The binding site on the target, an ANR family transcriptional regulator from Sodalis, posed a problem of mixed chemistry. Exposed aromatic and aliphatic side chains ran along a helix studded with arginines, so a binder had to cover a nonpolar strip while accommodating the charges beside it. Variants of a 76-residue minibinder were compared at this site. All structures and binding outcomes were computational estimates, and none was measured.

Target sequence: MNRSLYAHIADSAAQCERHGHFDEAESLWRQASEQAVQQENRDWTALRARVCEARRRFLAACPARVKNGGVA

Starting binder sequence: PSIPEKMAMLARVLERIESMSDSEEARESEEGIATISSLLTIADAMFDDIQRDVDEKEEKMRAELEANGLSVAKLY

The predicted pose of the binder on its target:
């Protein structure tokens, strides 16, 4: 099956995001946005990248305050 | 609300998170930290809701294209 480059990058970004690797996930979401043909996909992936950036910044600022067993 | 409207609402929540995260005062207070954490939780819920809408729209479009014998490559 010839999947688009967008789909491969987006799958990788989601996997990184699920594992809490928000710096890598942000980069991959921005790459997916560059590959998107549909404007809605470009906008959505750019927004997902912003969420990952916000998560990374919050974890960096307050790592000791994550009480729910940490990030898994 | 439509997918673009939901994305606009999420963007407003993210703007608040970003603004508070840039504030040293907010990051250093227990109240500020709790507020940022609550906003991130709200953003996550909105994110999941939008993702469901995007997935549903994509699946409907894929099914229609396949039923008409058309390529799905341009869905992306």
């Amino acid at each position: 099956m010839n999947r688009s480059l967008y789909a491969h990058i987006a799958d990788s970004a989601a996997q990184c995001e699920r594992h809490g690797h928000f710096d890598e996930a942000e980069s991959l979401w921005r790459q997916a946005s560059e590959q998107a043909v549909q404007q809605e996909n470009r906008d959505w992936t750019a927004l997902r990248a912003r969420v990952c950036e916000a998560r990374r910044r919050f974890l960096a600022a307050c790592p000791a305050r994550v009480k729910n067993g940490g990030v898994a | 609300p439509s997918i673009p409207e939901k994305m606009a609402m999420l963007a407003r929540v993210l703007e608040r998170i970003e603004s508070m995260s840039d504030s040293e005062e907010a990051r250093e207070s227990e109240e500020g930290i709790a507020t940022i954490s609550s906003l991130l939780t709200i953003a996550d819920a909105m994110f999941d809701d939008i993702q469901r809408d995007v997935d549903e729209k994509e699946e409907k479009m894929r099914a229609e294209l396949e039923a008409n014998g058309l390529s799905v490559a341009k869905l992306y």

In the starting model, binder helix 1 ran along the target from E40 to R57, helix 3 lay against target W44, R48, R55 and F58, and the C-terminal loop formed backbone hydrogen bonds with target V37, Q38 and N41. Each variant was made from, and compared with, the best design up to that point, termed the baseline.

## Variant 1: M7W

Predicted binding after M7W was much weaker, and the change was not kept. Binder M7, in helix 1, had rested against target D43, W44 and L47, whereas the variant could not be placed reliably on the target. Methionine is slender and flexible, and the rigid indole of tryptophan probably did not fit the same space.

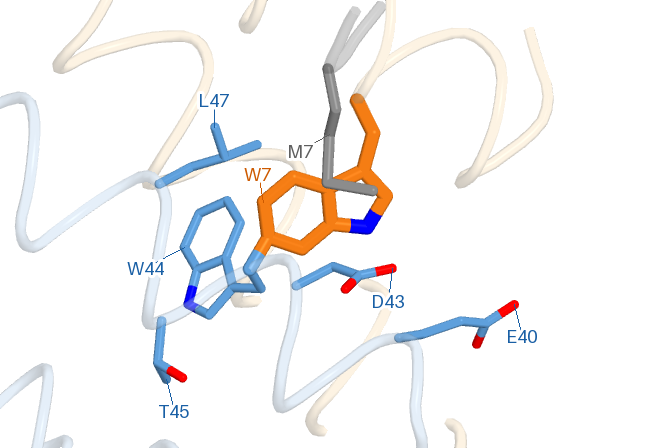
M7W near target D43, W44 and L47, with the old side chain in gray, the new one in orange and target residues in blue. Here and below, any dashes link polar atoms that lie close in one sampled model; the description keeps to bonds found in a majority of the models.

## Variant 2: L14H

With L14H, the complex was predicted to form less readily, so leucine was retained. In helix 1, binder L14 had contacted target R50 and V51. Histidine kept only V51, which binder F47 now also reached. A polar ring may have conformed less well than leucine to the valine and the aliphatic stem of the arginine.

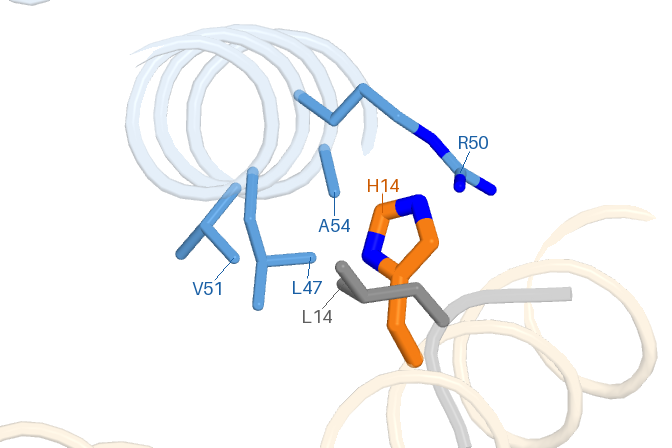
L14H with target L47, R50, V51 and A54.

## Variant 3: M7F+D44S+Y76Q

Owing to M7F+D44S+Y76Q, the modelled interaction was severely undermined, and the baseline stood. The changes put a ring at binder position 7, removed the helix 3 carboxylate that paired with target R55, and replaced the terminal tyrosine that lay against target Y6. No dependable binding arrangement emerged. Crowding at position 7 would agree with the M7W result, but the three effects could not be separated.

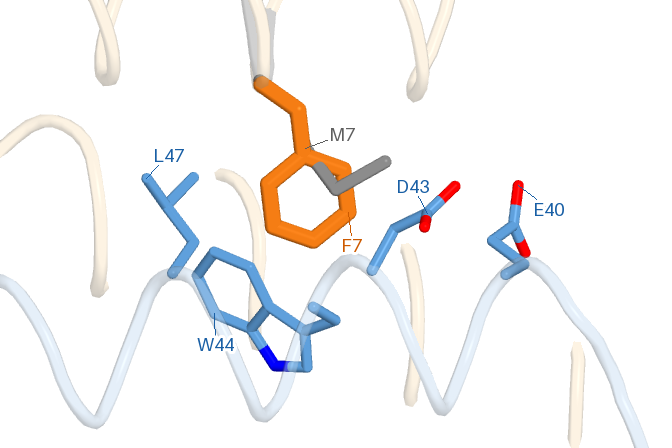
M7F, with the variant laid onto the earlier design's pose, near target D43, W44 and L47.

## Variant 4: M7S+A11R+R27Y

Where M7S+A11R+R27Y was introduced, predicted affinity was roughly preserved, and the changes were not carried forward. In helix 1, binder S7 only grazed target L47 and binder L10 lost contact with it, while the new R11 settled against it. In helix 2, Y27 covered target F58, A61 and C62, where arginine had made little contact. The backbone of binder S21 also gained a hydrogen bond to target R57, and binder F47 reached target V51. These additions may have offset the loss of methionine.

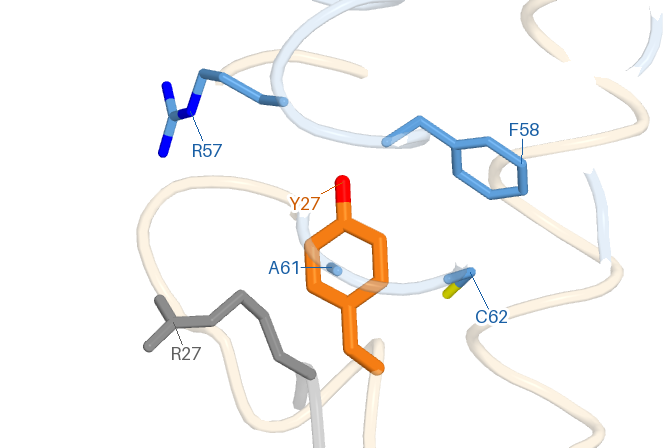
R27Y with target F58, A61 and C62.

## Variant 5: I3H+E18Q+Q51W

Applied to this binder, I3H+E18Q+Q51W was predicted to be highly detrimental, and it was set aside. In helix 1, binder I3 had touched target E40 and binder E18 had formed a salt bridge with target R50. In helix 3, Q51 had hydrogen-bonded to target W44 and R48. The variant's placement was too uncertain to assign contacts. Replacing a hydrogen-bonding amide with a bulky indole was one plausible cause, though it was not isolated.

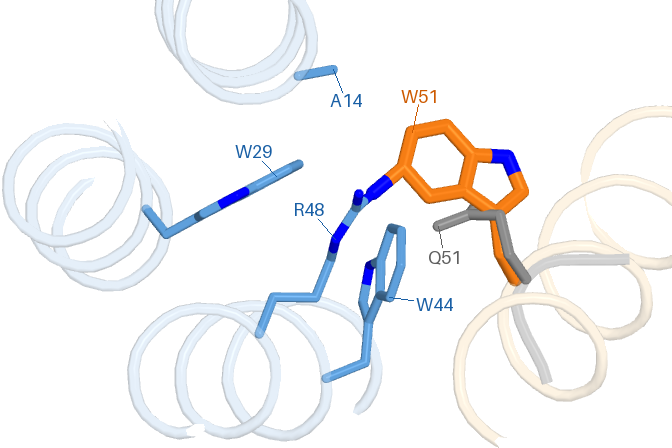
Q51W with target A14, W29, W44 and R48.

## Variant 6: S21L

Binding after S21L was predicted to be much stronger, and this variant became the baseline. Binder S21, in helix 1, had only brushed target R57. Leucine nestled among target A54, R57 and F58, and its backbone hydrogen-bonded to R57. The gain most likely came from covering a nonpolar patch that serine was too small and polar to fill.

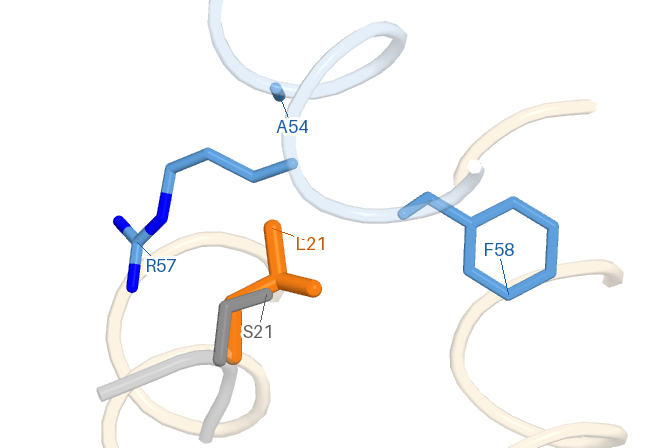
S21L with target A54, R57 and F58.

## Variant 7: E66F

With E66F, the complex was expected to form about as readily, and the S21L baseline remained. Neither glutamate nor phenylalanine at this helix 3 position made lasting contact with the target. The added hydrophobic surface presumably had no partner against which to bury itself.

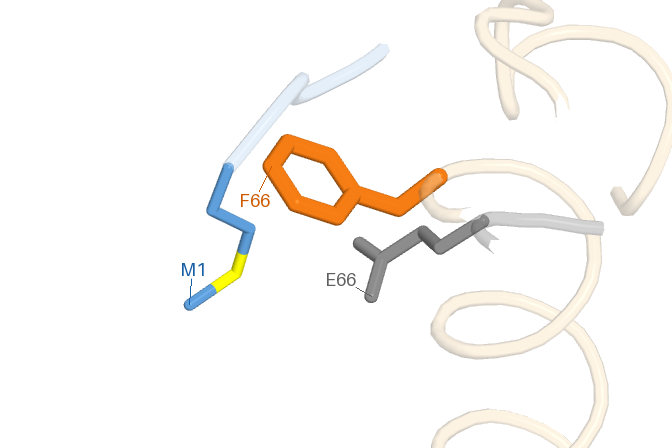
E66F with target M1.

## Variant 8: A73L

A73L left the computed interaction essentially undisturbed and was not adopted. In the binder's C-terminal loop, alanine had skimmed target S4, whereas leucine leaned on target N2. A polar residue near the end of the target chain probably offered leucine little nonpolar surface to bury.

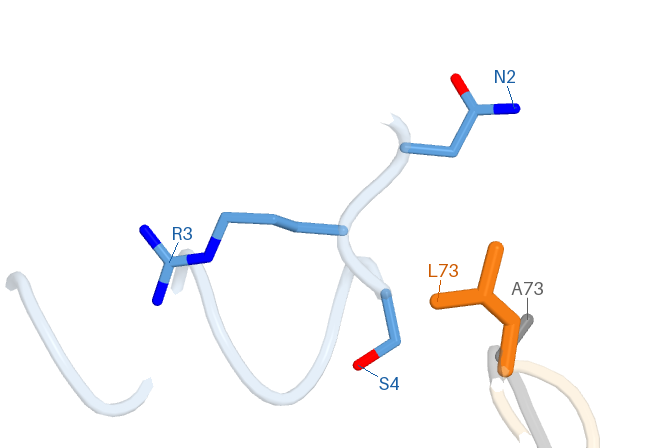
A73L with target N2, R3 and S4.

## Variant 9: D22N+L40K+F47M

When D22N+L40K+F47M was introduced, predicted affinity fell, and the baseline was retained. The binder sat differently on the target. In helix 1, N22 lost the salt bridge to target R57. In helix 3, K40 contacted target C62 in place of R55 and F58, while binder M47 moved onto those two residues from target W44, L47, R48 and V51. Removing an acid and putting lysine on a nonpolar, arginine-flanked patch may have disfavored the original alignment, but no change was tested alone.

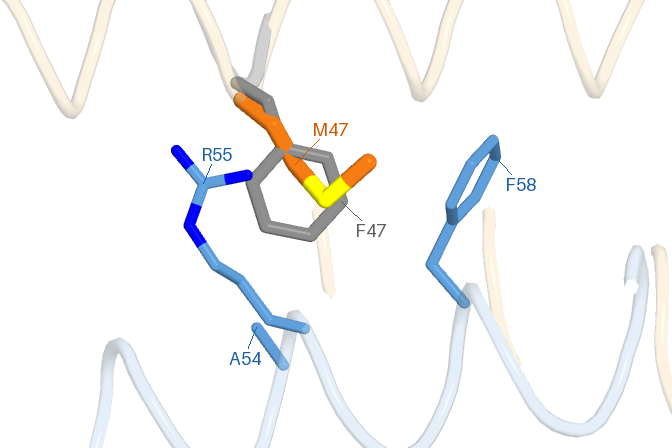
F47M, with the old binder laid onto the new pose, near target A54, R55 and F58.

## Variant 10: L14F+I33L+K74R

L14F+I33L+K74R was predicted to be detrimental to binding and was not kept. Binder F14 still met target R50 and V51, and binder L33, in helix 3, still met target F58 and C62. In the loop, however, R74 lost the backbone hydrogen bond to target Q38. Binder I3 also left target E40, and binder Q51 lost its hydrogen bonds to target W44 and R48. These scattered losses suggested a poorer overall fit that could not be traced to one change.

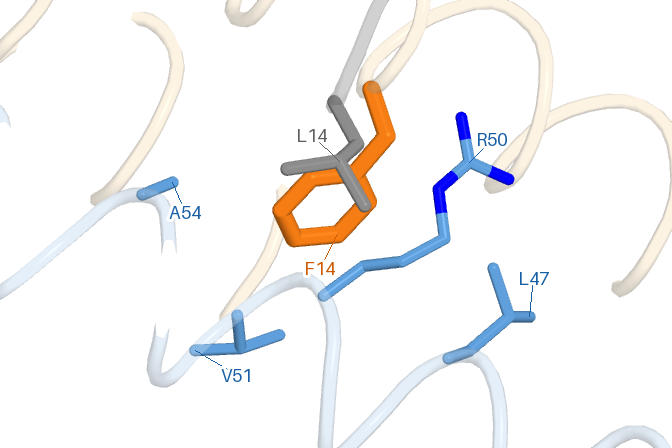
L14F with target L47, R50, V51 and A54.

## Variant 11: E15N+I50L+E59R

Computed binding after E15N+I50L+E59R was stronger, and all three changes joined S21L in the baseline. In helix 1, N15 hydrogen-bonded to target R50, which glutamate had scarcely reached. In helix 3, L50 stayed against target W44 and binder V54 joined it there, although binder Q51 lost its hydrogen bond to that tryptophan. Binder position 59 made no persistent contact before or after. The new hydrogen bond and the repacking around the indole were both plausible contributors.

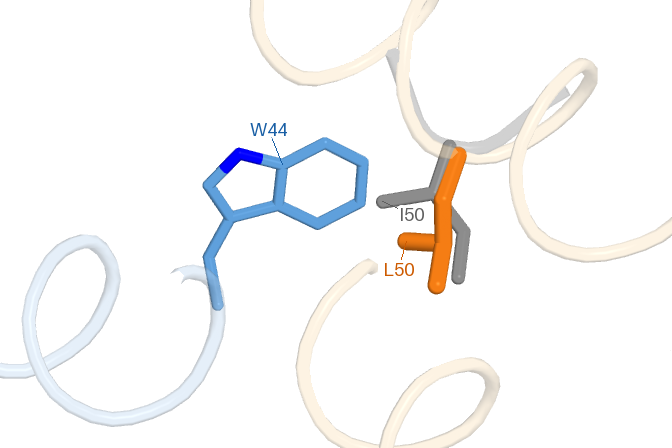
I50L with target W44.

## Variant 12: F47V

Upon the F47V change, the complex was predicted to form more readily, and valine entered the baseline. In helix 3, binder F47 had spanned target W44, L47, R48 and V51, whereas valine touched only R48. Contacts appeared elsewhere, between binder L10 and target L47, binder I33 and target R65, and binder Y76 and target A7. The local contacts did not explain the gain, but the smaller side chain may have let the rest of the binder seat better.

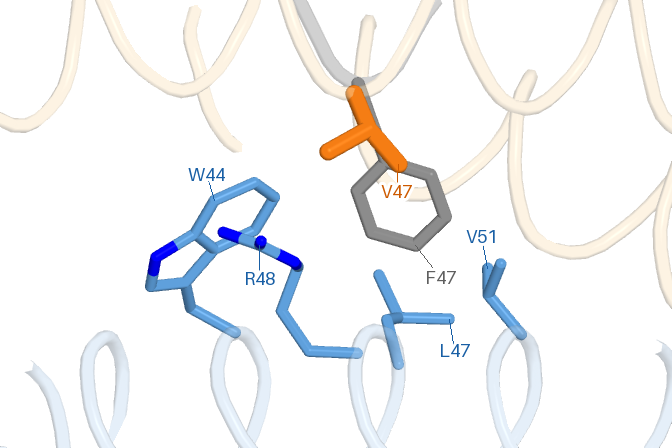
F47V with target W44, L47, R48 and V51.

## Variant 13: Y76N

The modelled interaction was largely undisturbed by Y76N, and tyrosine was retained. The binder's terminal ring had lain against target S4, Y6 and A7, while asparagine hydrogen-bonded to S4 and contacted Y6 and V37. Backbone hydrogen bonds to target V37, Q38 and N41 persisted, and binder L75 added another to N41. The tail thus appeared to rely more on its main chain than on the ring.

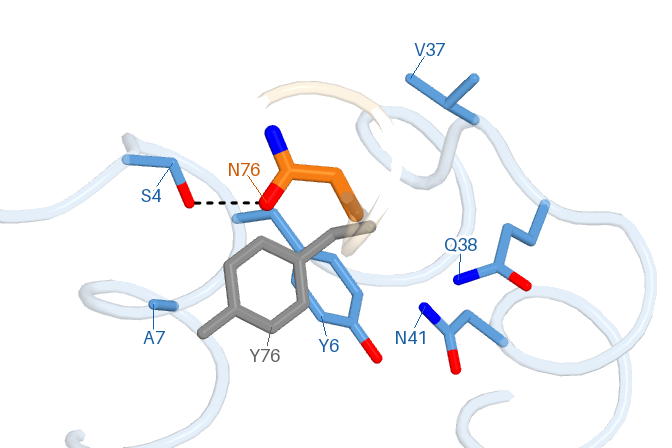
Y76N with target S4, Y6, A7, V37, Q38 and N41.

## Variant 14: I36L

Where I36L was made, expected affinity held about level, and the baseline did not change. Both isomers at this helix 3 position rested on target F58, although neighboring binder S37 lost its contact with that ring in the variant. Either branched nonpolar side chain seemed adequate here.

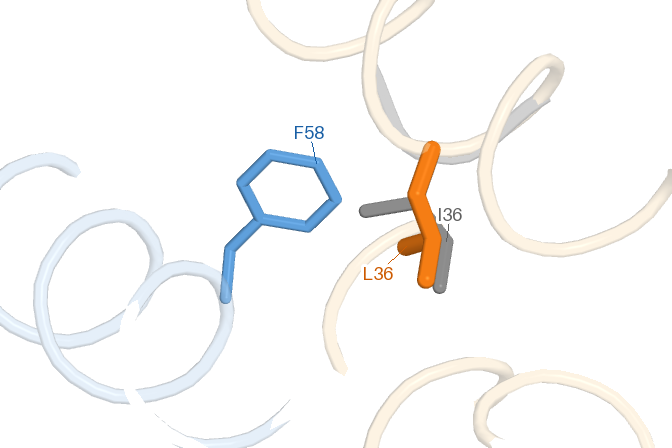
I36L with target F58.

## Variant 15: Q51Y

Applied to the baseline, Q51Y was predicted to be about neutral and was not adopted. Tyrosine maintained the helix 3 contact with target W44 but gave up glutamine's hydrogen bond to target R48, and binder I33 lost contact with target R65. Packing between the aromatic rings may have compensated. An aromatic residue at binder position 51 was therefore not necessarily harmful.

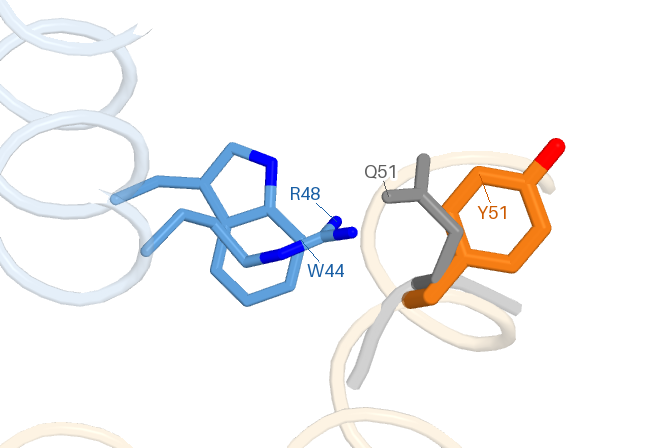
Q51Y with target W44 and R48.

## Variant 16: L14Q

Predicted binding after L14Q was about the same, so leucine stayed. Glutamine preserved the contacts with target R50 and V51 and added a hydrogen bond to the R50 backbone. Binder V47 gained target V51, while binder R27 lost target A61. Taken with the histidine and phenylalanine variants, this suggested that a flexible, ring-free shape mattered more than strict hydrophobicity at this position.

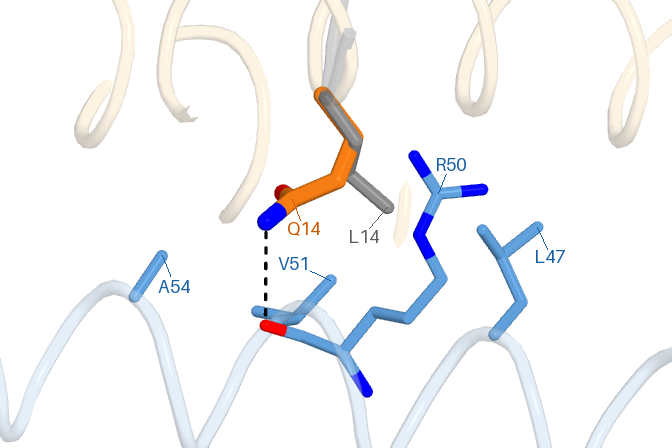
L14Q with target L47, R50, V51 and A54.

## Variant 17: D44Q

D44Q left the predicted interaction nearly undisturbed and was not carried forward. The salt bridge from helix 3 to target R55 disappeared, and glutamine made only glancing contact with target E17 and R55. The ion pair may have contributed little overall, as is common where water competes for both charges.

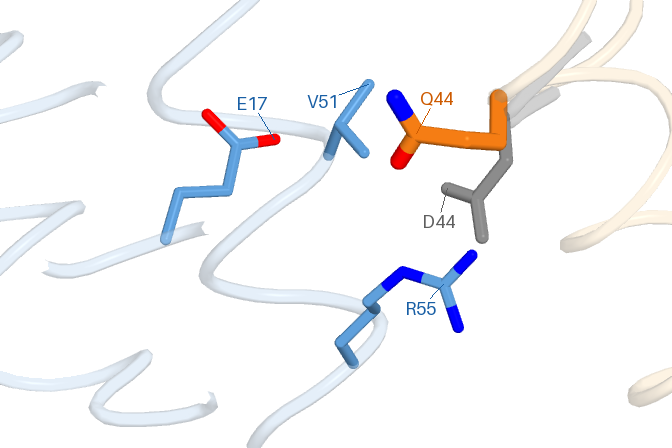
D44Q with target E17, V51 and R55.

## Variant 18: E18Q

With E18Q, the modelled complex formed about as readily, and glutamate was kept. The salt bridge from helix 1 to target R50 became a hydrogen bond, so a neutral polar partner appeared sufficient. This made E18Q a less likely cause of the loss in variant 5, although the baselines differed.

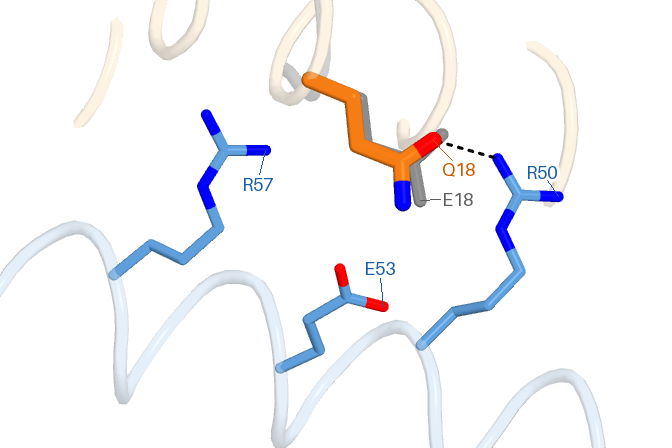
E18Q with target R50, E53 and R57.

## Variant 19: R27W

When R27W was made, computed affinity was approximately preserved, and the baseline stood. In helix 2, arginine had contacted target A61, whereas tryptophan spread across target F58, A61 and C62, as tyrosine had in variant 4. The contacts did not explain why this wider coverage brought no clear benefit.

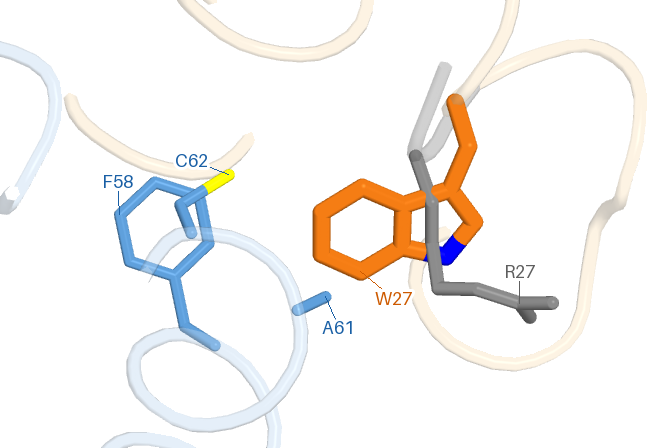
R27W with target F58, A61 and C62.

## Best design and site preferences

The best design was variant 12, which carried E15N+S21L+F47V+I50L+E59R relative to the start. Its interface was modelled with confidence, and its predicted binding was much stronger than that of the starting binder.

Final binder sequence: PSIPEKMAMLARVLNRIESMLDSEEARESEEGIATISSLLTIADAMVDDLQRDVDEKERKMRAELEANGLSVAKLY

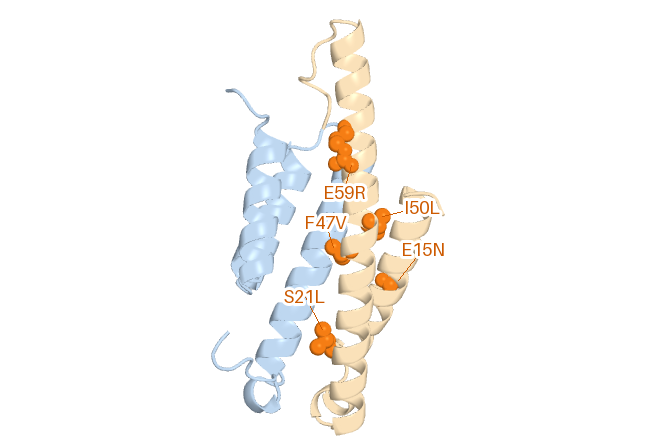
The whole final complex, with the target in pale blue, the binder in pale orange and side chains that differ from the start as orange spheres.

The predictions favored medium-sized nonpolar side chains along the target's hydrophobic strip. Binder M7, L10, L50 and V54 covered the region of target W44 and L47, binder L14 met target R50 and V51, and binder L21, I33, I36 and L40 surrounded target F58. The clearest single preferences were leucine over serine at binder position 21 and valine over phenylalanine at position 47.

Polar binder residues met the target's arginines, with N15 and E18 at R50, D22 at R57, E30 at R65, D44 at R55 and Q51 at R48. Glutamine could stand in for the acid at either binder position 18 or 44. The binder's tail attached through backbone hydrogen bonds to target V37, Q38 and N41, and accepted tyrosine or asparagine at its end.

The predictions disfavored tryptophan at binder position 7 and histidine at position 14. Phenylalanine at either position and lysine at position 40 were also suspect, although they appeared only in combinations. Larger hydrophobic residues at binder positions 27, 66 and 73 brought no clear gain in predicted binding, so added bulk was favored only where it filled a nonpolar patch within the interface.